# Antibody Fv variants against a bacterial TUDOR domain

A lysine on one strand of the target, met by two VL aspartates and aromatic rings from both antibody chains, was the most distinctive residue of this site. The target was a bacterial hypervirulence-associated TUDOR domain-containing protein. All structures were models, and all effects on binding were predicted from them rather than measured.

Target: MADKEFTAGEEVSWKSHGNNVKGKVEKKITSDTEAAGRTVRASTDEPQYLVRSDKTGKDAVHKPGALRRRGK

Starting Fv: VH: EVKLVESGGGLVKPGGSLKLSCAASGFTFSKYEMSWIRQTPEKRLEWVATIGSLSGLAYYPDSVKGRFTISKDNARNTLYLQMSSLRSGDTALYYCTRGAGSYYAMDVWGQGTTVTVSS VL: DVLMTQTPLSLPVSLGDQASISCRSSQSLDDPEFGTDLEWYLQKPGQSPKLLIYKVSSRASGVPDRFSGSGSGTDFTLKISRVEAEDLGVYYCFQDSQLPYTFGSGTKLEIK

Predicted complex (target, then binder):
């Protein structure tokens, strides 16, 4: 039961174009919606997360497996 | 018609508090990133605060962090800026702005509301 | 913090002239994930700022094609091919490629 669930405000990182991006979880997405400039397909069984880059302040959407929790 | 109308500005003494409001209409308020931008008496523009399209993360420059809080009430289509510990350097015309969806530029601006901090 | 330096501070022109305004950043605004978020705003006398250009070179809705933006990295330019009276006012560049977001000091376009 790995930590595949995140909460709003939690510090995370992800890969984008070979770069490690640091940011925070903004929202769990559990249904189809519009976010980060695109259609996001999600469900309770296959959630996605709205995240925000610490550097740019811009949104991205990632599946739980693409996010890494950052320690303190 | 997409419209933003700020209110709540006024004269306050240093150390005082003030809450600004921005009434939004003509668009789906909850789907847009919103910001406060201020214009000083010297006509410089300064970014003050941004809150994400869904309630959550807010960002501030160091000059206001810990003193100002941006918030939104999606049910009332209203953006707020709670200001405290006001200083003379906070004197400005405060604009409410909407971020354009996919490109994040501020494509709608209100007329502004004036905050004057003076002893 | 990214410092945005605009030149000139004042640009007197005759109607019909070409005008060119420079904006330089103290750090690169290019971002591999999000692109280059450099914008231009015009504040006409007595009005709120209005978006002209986003993403360096894209014109906002309703902006005439005599306005063009260009640049990359740290060096950006706004050009007006034929200045009209309605173009007068103060032009601000703005970066939202990295926090904290910052404006240039402004360039006043005026008749002379």
């Amino acid at each position: 039961m790995a930590d595949k669930e995140f909460t709003a405000g939690e510090e995370v990182s992800w890969k984008s174009h070979g770069n490690n991006v640091k940011g925070k979880v903004e929202k769990k997405i559990t249904s189809d919606t519009e976010a980060a400039g695109r259609t996001v397909r999600a469900s309770t069984d296959e959630p996605q997360y709205l995240v925000r880059s610490d550097k740019t302040g811009k949104d991205a959407v990632h599946k739980p497996g693409a996010l890494r929790r950052r320690g303190k | 018609e997409v419209k933003l109308v700020e209110s709540g500005g006024g004269l306050v003494k240093p150390g005082g508090s003030l809450k600004l409001s921005c009434a939004a209409s003509g668009f789906t308020f909850s789907k847009y990133e919103m910001s406060w931008i201020r214009q000083t008496p010297e006509k410089r523009l300064e970014w003050v605060a941004t809150i994400g399209s869904l309630s959550g993360l807010a960002y501030y420059p160091d000059s206001v962090k810990g003193r100002f809080t941006i918030s939104k009430d999606n049910a009332r289509n209203t953006l707020y800026l709670q200001m405290s510990s006001l200083r003379s350097g906070d004197t400005a015309l405060y604009y409410c702005t909407r971020g354009a969806g996919s490109y994040y530029a501020m494509d709608v601006w209100g007329q502004g509301t004036t905050v004057t901090v003076s002893s | 913090d990214v410092l945005m330096t605009q030149t000139p501070l004042s640009l007197p022109v005759s109607l019909g002239d070409q005008a060119s305004i420079s904006c330089r950043s103290s750090q690169s605004l290019d971002d591999p994930e999000f692109g280059t978020d450099l914008e231009w705003y015009l504040q006409k006398p007595g009005q709120s700022p209005k978006l002209l250009i986003y993403k360096v070179s894209s014109r906002a809705s309703g902006v005439p094609d005599r306005f063009s933006g260009s640049g990359s990295g740290t060096d950006f330019t706004l050009k007006i091919s034929r200045v009209e009276a309605e173009d007068l006012g103060v032009y601000y560049c703005f970066q939202d490629s990295q926090l904290p977001y910052t404006f240039g000091s402004g360039t006043k376009l005026e008749i002379k």

Numbering is sequential along each chain. Antibody residues carry a VH or VL prefix; unprefixed residues, such as that lysine, Lys58, belong to the target. Each variant was built on and compared with the best design so far, called the template.

## CDR-L1 and the heavy-chain loops

The first variant combined VH S53N, at a serine without steady contact, with VL P32S, at a proline resting on Asn19. It was predicted to be neutral. VH Asn53 only grazed Asp59, while VL Ser32 kept Asn19 and added backbone hydrogen bonds with Ser16 and His17, to no evident gain.

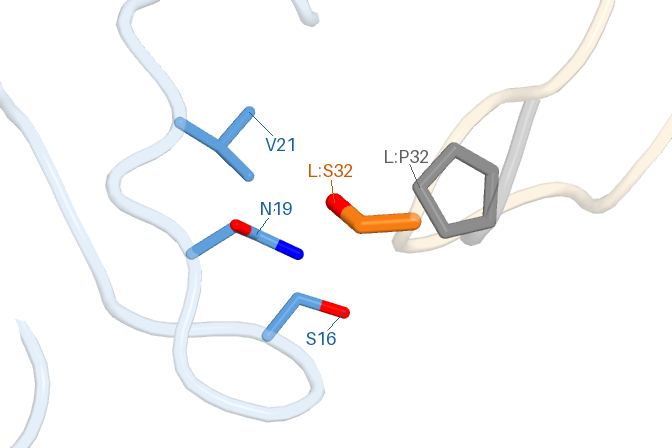
VL P32S near target Ser16, Asn19 and Val21, with the old side chain gray, the new one orange and target residues blue. The close-ups each come from a single predicted structure, whose polar contacts are dashed; the description keeps to bonds found in a majority of the models.

VH L54W and L57K replaced leucines lying against Leu50 and against Glu26 and Arg52, respectively. The pair scored level with the template. The tryptophan spread onto Lys27 and Ala35, but the lysine hardly reached Glu26 or Arg52, so the effects may have cancelled.

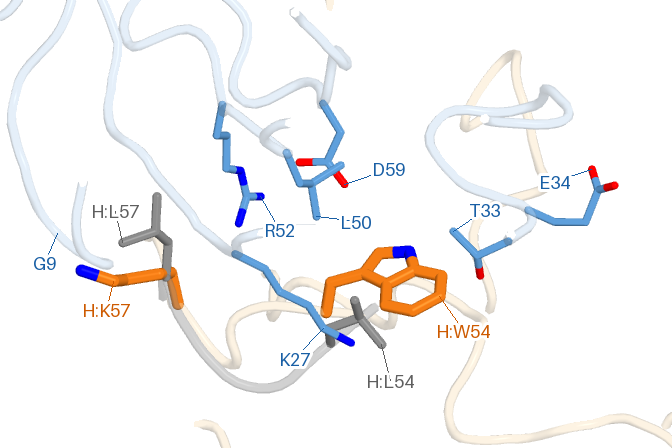
VH L54W and L57K near target Lys27, Leu50 and Arg52.

VL E33V and F34T altered a glutamate touching Ser16 and a phenylalanine covering Ser53, Thr56, Lys58 and Asp59. The predicted effect was neutral. VL Val33 kept Ser16 and VL Thr34 only brushed Thr56 and Lys58, suggesting that the ring was dispensable.

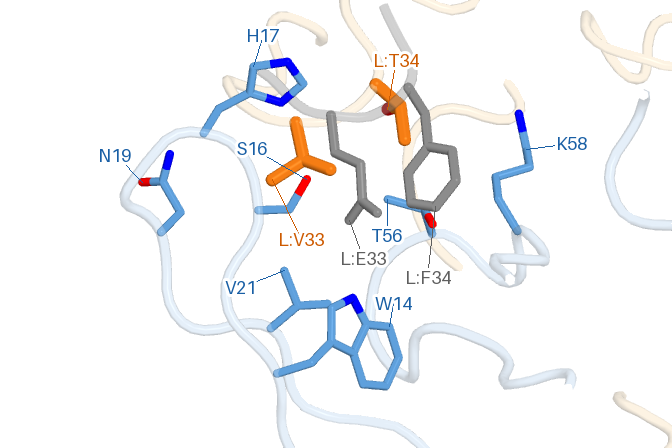
VL E33V and F34T near target Ser16, Thr56 and Lys58.

VH Y104K removed a ring from Lys58, while VL E33T changed the glutamate beside Ser16. The modelled interface held steady. VH Lys104 hydrogen-bonded to the Gly57 backbone, perhaps offset by repulsion from nearby Arg52, and VL Thr33 lay against Val21.

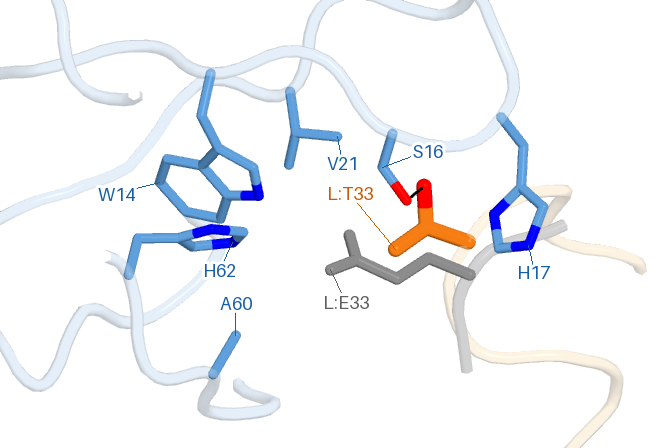
VL E33T near target Ser16 and Val21.

VH T50Q lengthened a residue with no steady contact and was predicted to be neutral. The glutamine hydrogen-bonded to Arg52, possibly gaining no more than it cost to displace water.

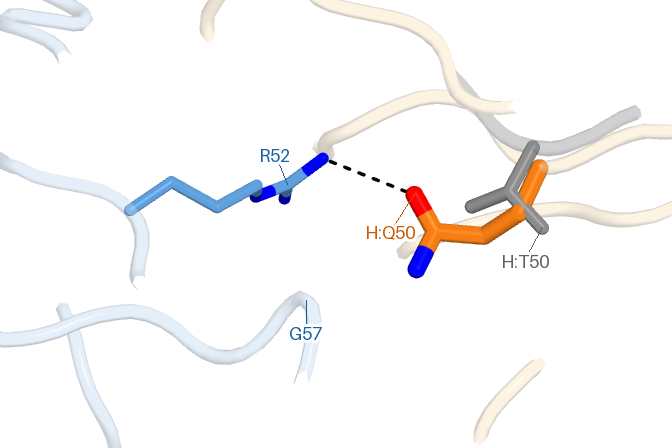
VH T50Q near target Arg52 and Gly57.

VL P32V and F34R replaced the proline on Asn19 and the phenylalanine spanning Ser53, Thr56, Lys58 and Asp59. The modelled interface improved, and this variant became the template. VL Val32 kept Asn19 and made a backbone hydrogen bond with His17, VL Arg34 lay along Lys58, and VH Tyr104 gained a hydrogen bond to Asp59. However, VL Asp37 lost its salt bridge to Lys58, and the contacts did not clearly explain the gain.

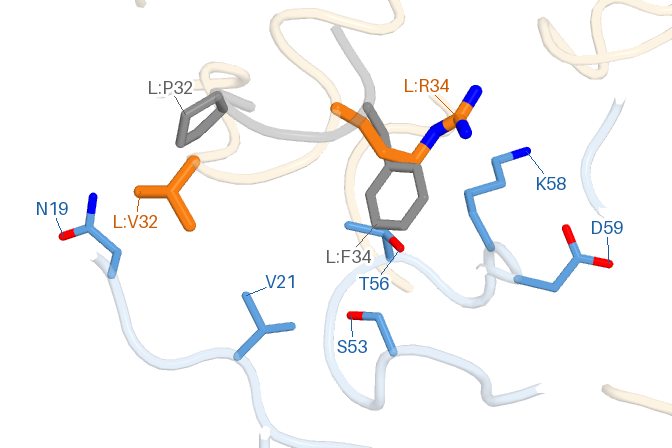
VL P32V and F34R near target Asn19, Lys58 and Asp59.

## CDR-H1, CDR-H2 and CDR-L3

VH L57Y and VL Q98W put aromatics at positions touching Glu26 and Lys55, respectively. The pair was predicted to be beneficial and was carried forward. Both kept their partners, and VH Glu33 gained a salt bridge to Lys58. Broad rings may cover the aliphatic stems of charged residues well, though neither mutation was tested alone.

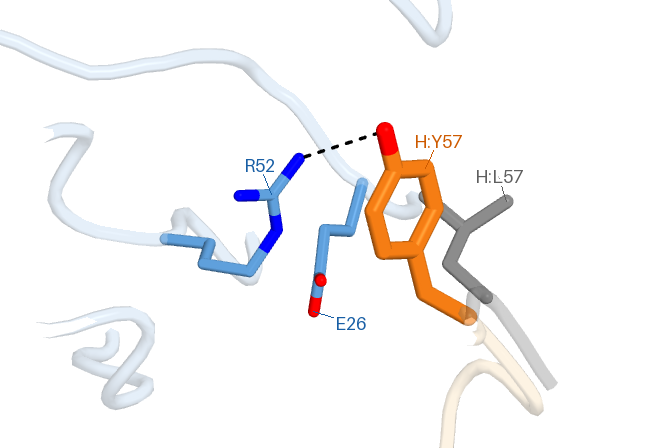
VH L57Y near target Glu26 and Arg52.

VH Y57L and VL W98K then took those rings off Glu26 and Lys55. This variant scored far below the template. The replacements touched the same residues, but the VH Glu33 salt bridge disappeared, as did a backbone hydrogen bond between VL Asp30 and Lys55. Placing a lysine against Lys55 plausibly added repulsion to the loss of aromatic surface.

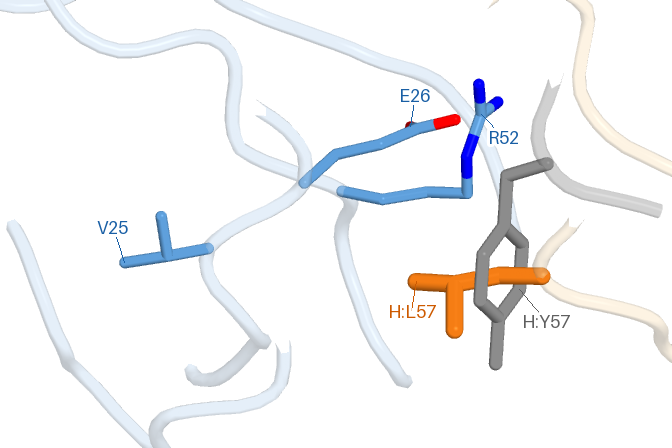
VH Y57L near target Glu26 and Arg52.

VH K31R and L54V changed a lysine lying on Glu34 and a leucine on Ile29 and Leu50. The prediction barely moved. The arginine made no steady contact, while the valine touched Ala35 and Leu50, a patch that seemed to accept hydrophobic residues of varied size.

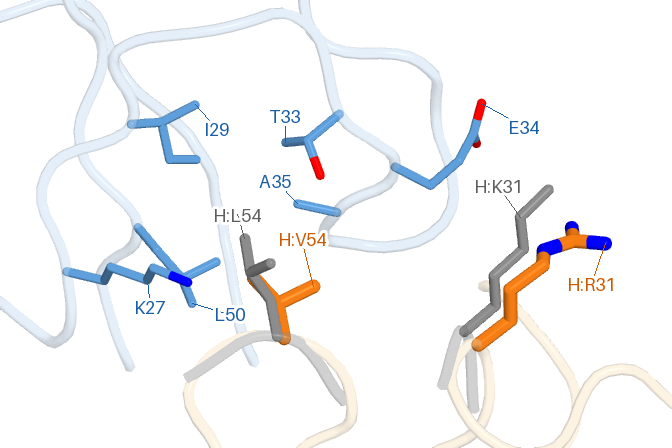
VH K31R and L54V near target Ile29, Glu34, Ala35 and Leu50.

VL S97T added a methyl group to a serine that just skimmed Lys55 and Thr56. The modelled interface deteriorated sharply. The threonine's contacts were equally faint, but VL Asp30 and VL Asp31 lost their bonds to Lys55, and the positive charge of VL Arg34 approached that of Lys58. The branched side chain may have nudged neighbouring loops out of position.

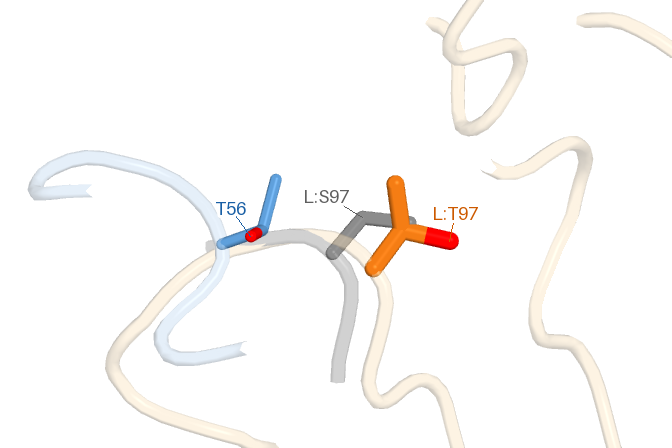
VL S97T near target Thr56.

## CDR-L1 and CDR-H3

VL D30P replaced the residue whose backbone hydrogen-bonded to Lys55, and was predicted to be deleterious. The proline made no steady contact, and VL Asp31 lost its Lys55 salt bridge, although VL Asp37 regained one to Lys58. Proline's rigidity and missing amide hydrogen probably suited this loop poorly.

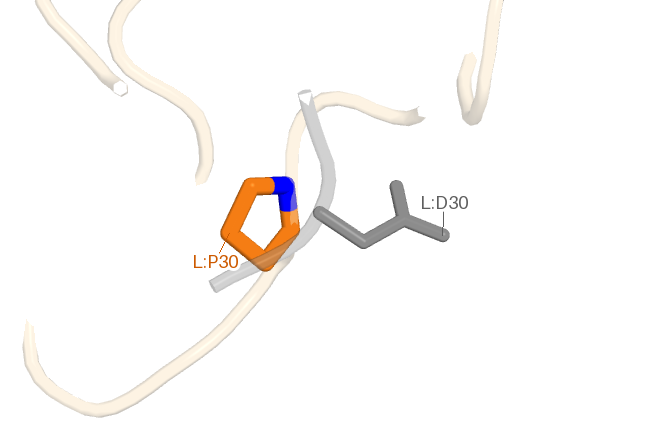
VL D30P, with no target residue close enough to be drawn.

VH G101R placed a long side chain where glycine had made no steady contact. It scored above the template and replaced it. The arginine formed a salt bridge with Glu34, the likely source of the gain. VL Tyr101 also hydrogen-bonded to Lys58, while VH Glu33 let go of that lysine.

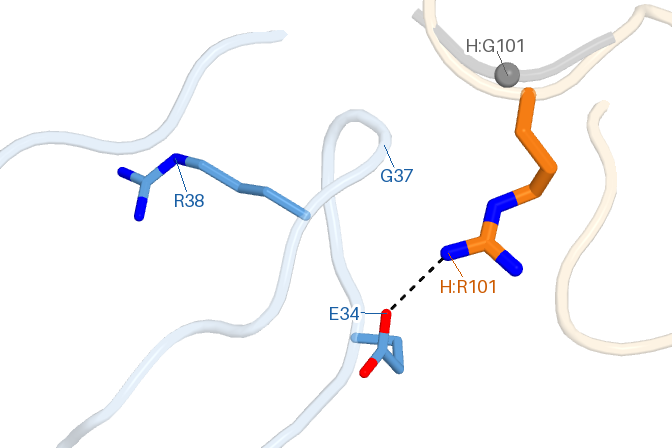
VH G101R near target Glu34, Gly37 and Arg38.

VH Y104H changed the tyrosine that lay on Lys58 and hydrogen-bonded to Asp59. The modelled interface deteriorated. Histidine kept the packing, but the Asp59 bond was lost, along with that between VL Tyr101 and Lys58. The hydroxyl's reach apparently mattered here; the neutral variant containing VH Y104K had come from a template without the Asp59 bond.

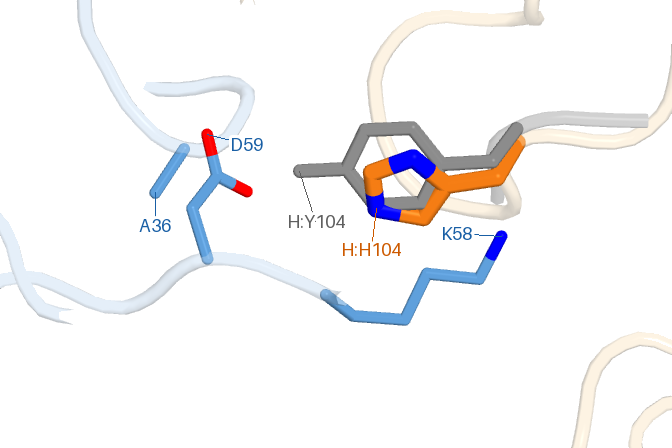
VH Y104H near target Lys58 and Asp59.

VH Y104I altered the same tyrosine, together with VL W98Y at the tryptophan on Lys55. The pair was predicted to be strongly deleterious. Both still touched their lysines, but the hydrogen bonds from VH Tyr104 to Asp59 and VL Asp30 to Lys55 were gone. New bonds from VL Glu33 to Ser16, Ser53 and Thr56 evidently did not compensate.

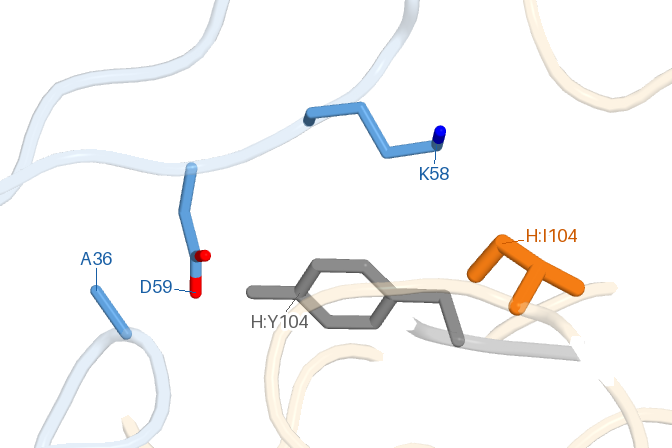
VH Y104I near target Lys58 and Asp59.

VL D31W and E33S removed an aspartate that paired with Lys55 and touched Thr56, and a glutamate that hydrogen-bonded to Trp14 and rested on Ser16 and Val21. The variant scored far below the template. The tryptophan covered Lys55 and Thr56 without a salt bridge, and the serine barely reached Ser16 and His17. Since earlier variants had tolerated replacing VL Glu33, losing VL Asp31 was the likelier cause.

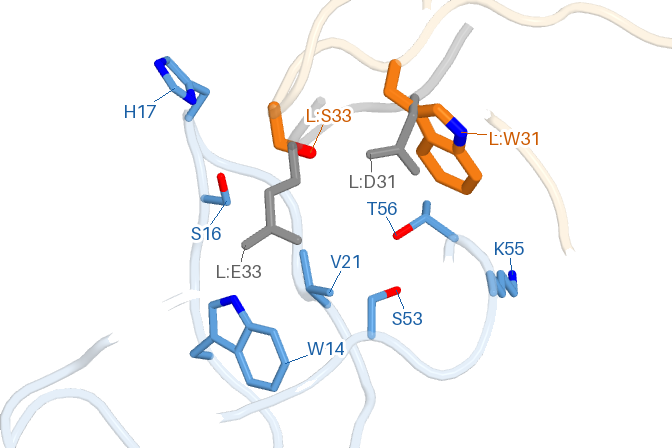
VL D31W and E33S near target Trp14, Ser16, Lys55 and Thr56.

## Peripheral VH positions and the Lys58 contacts

VH G99N, at a glycine with no steady target contact, was predicted to be neutral. The asparagine made none either, and presumably fitted without disturbing CDR-H3.

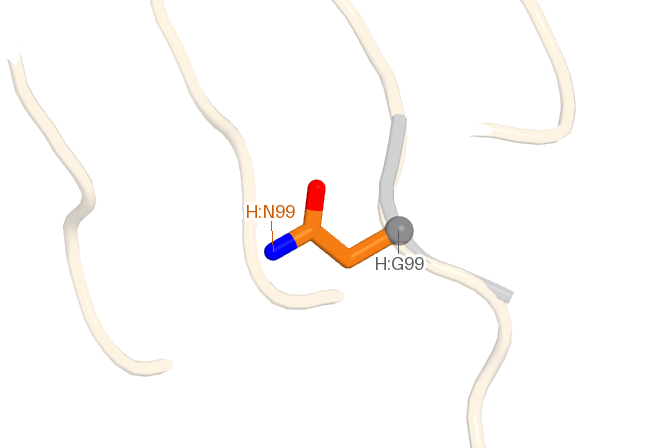
VH G99N, with no target residue close enough to be drawn.

VH A58Y enlarged another residue lacking steady contact. It scored below the template. The tyrosine did not engage the target, while VH Leu54 lost Ile29 and VH Ser55 lost its hydrogen bond to Glu26, suggesting that the bulk shifted CDR-H2.

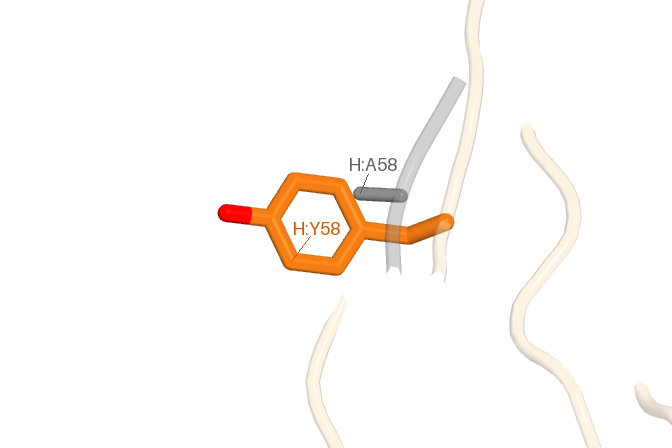
VH A58Y, with no target residue close enough to be drawn.

VL R34Q and D96W replaced an arginine lying on Thr56 and Lys58 and an aspartate salt-bridged to Lys58. The modelled interface deteriorated severely, and neither new residue could be placed reliably against the target. Exchanging the lysine's charge partner for a bulky ring was a plausible cause, though not an isolated one.

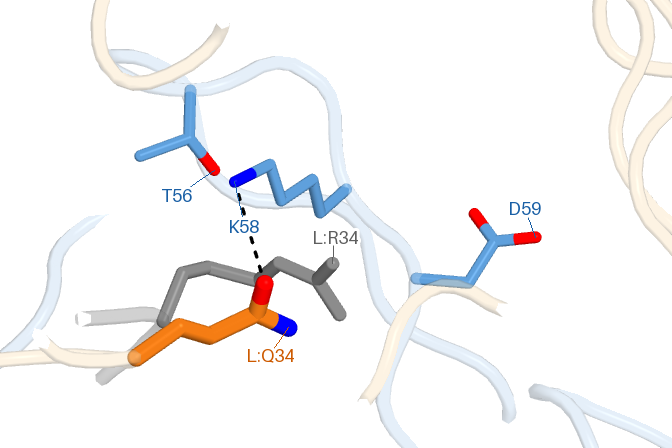
VL R34Q near target Thr56, Lys58 and Asp59.

## The whole interface

The best design carried VH L57Y and G101R with VL P32V, F34R and Q98W. It scored far above the starting Fv, with a confidently modelled interface.

Final Fv: VH: EVKLVESGGGLVKPGGSLKLSCAASGFTFSKYEMSWIRQTPEKRLEWVATIGSLSGYAYYPDSVKGRFTISKDNARNTLYLQMSSLRSGDTALYYCTRGARSYYAMDVWGQGTTVTVSS VL: DVLMTQTPLSLPVSLGDQASISCRSSQSLDDVERGTDLEWYLQKPGQSPKLLIYKVSSRASGVPDRFSGSGSGTDFTLKISRVEAEDLGVYYCFQDSWLPYTFGSGTKLEIK

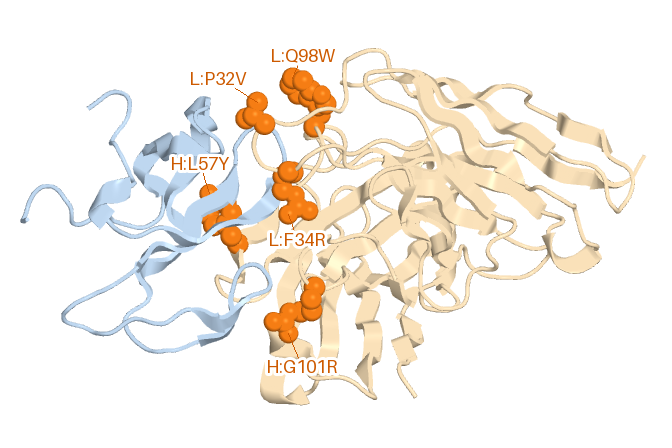
The final complex, with the target pale blue, the Fv pale orange and side chains that differ from the start as orange spheres.

The predictions favored a binder centred on the target segment from Lys55 to Asp59. Each lysine suited an acidic partner and an aromatic neighbour: VL Asp31 and VL Trp98 for Lys55, and VL Asp96 and VH Tyr104 for Lys58, with that tyrosine also reaching Asp59. VL Asp30, VL Leu99 and VL Tyr101 held the same segment through hydrogen bonds involving backbone atoms. Further out, the models favored arginine at VH 101 for Glu34, and the best design kept tyrosine at VH 57 over Glu26 and a hydrophobic VH 54 on Leu50. VL Val32 and VL Arg34 helped as a pair, for unclear reasons.

The predictions disfavored variants that removed the lysines' aspartate partners, put positive charge against Lys55, introduced proline at VL 30 or gave up the VH Tyr104 bond to Asp59. Extra bulk at VL 97 or VH 58 was also unfavorable, even though those positions made little or no contact with the target.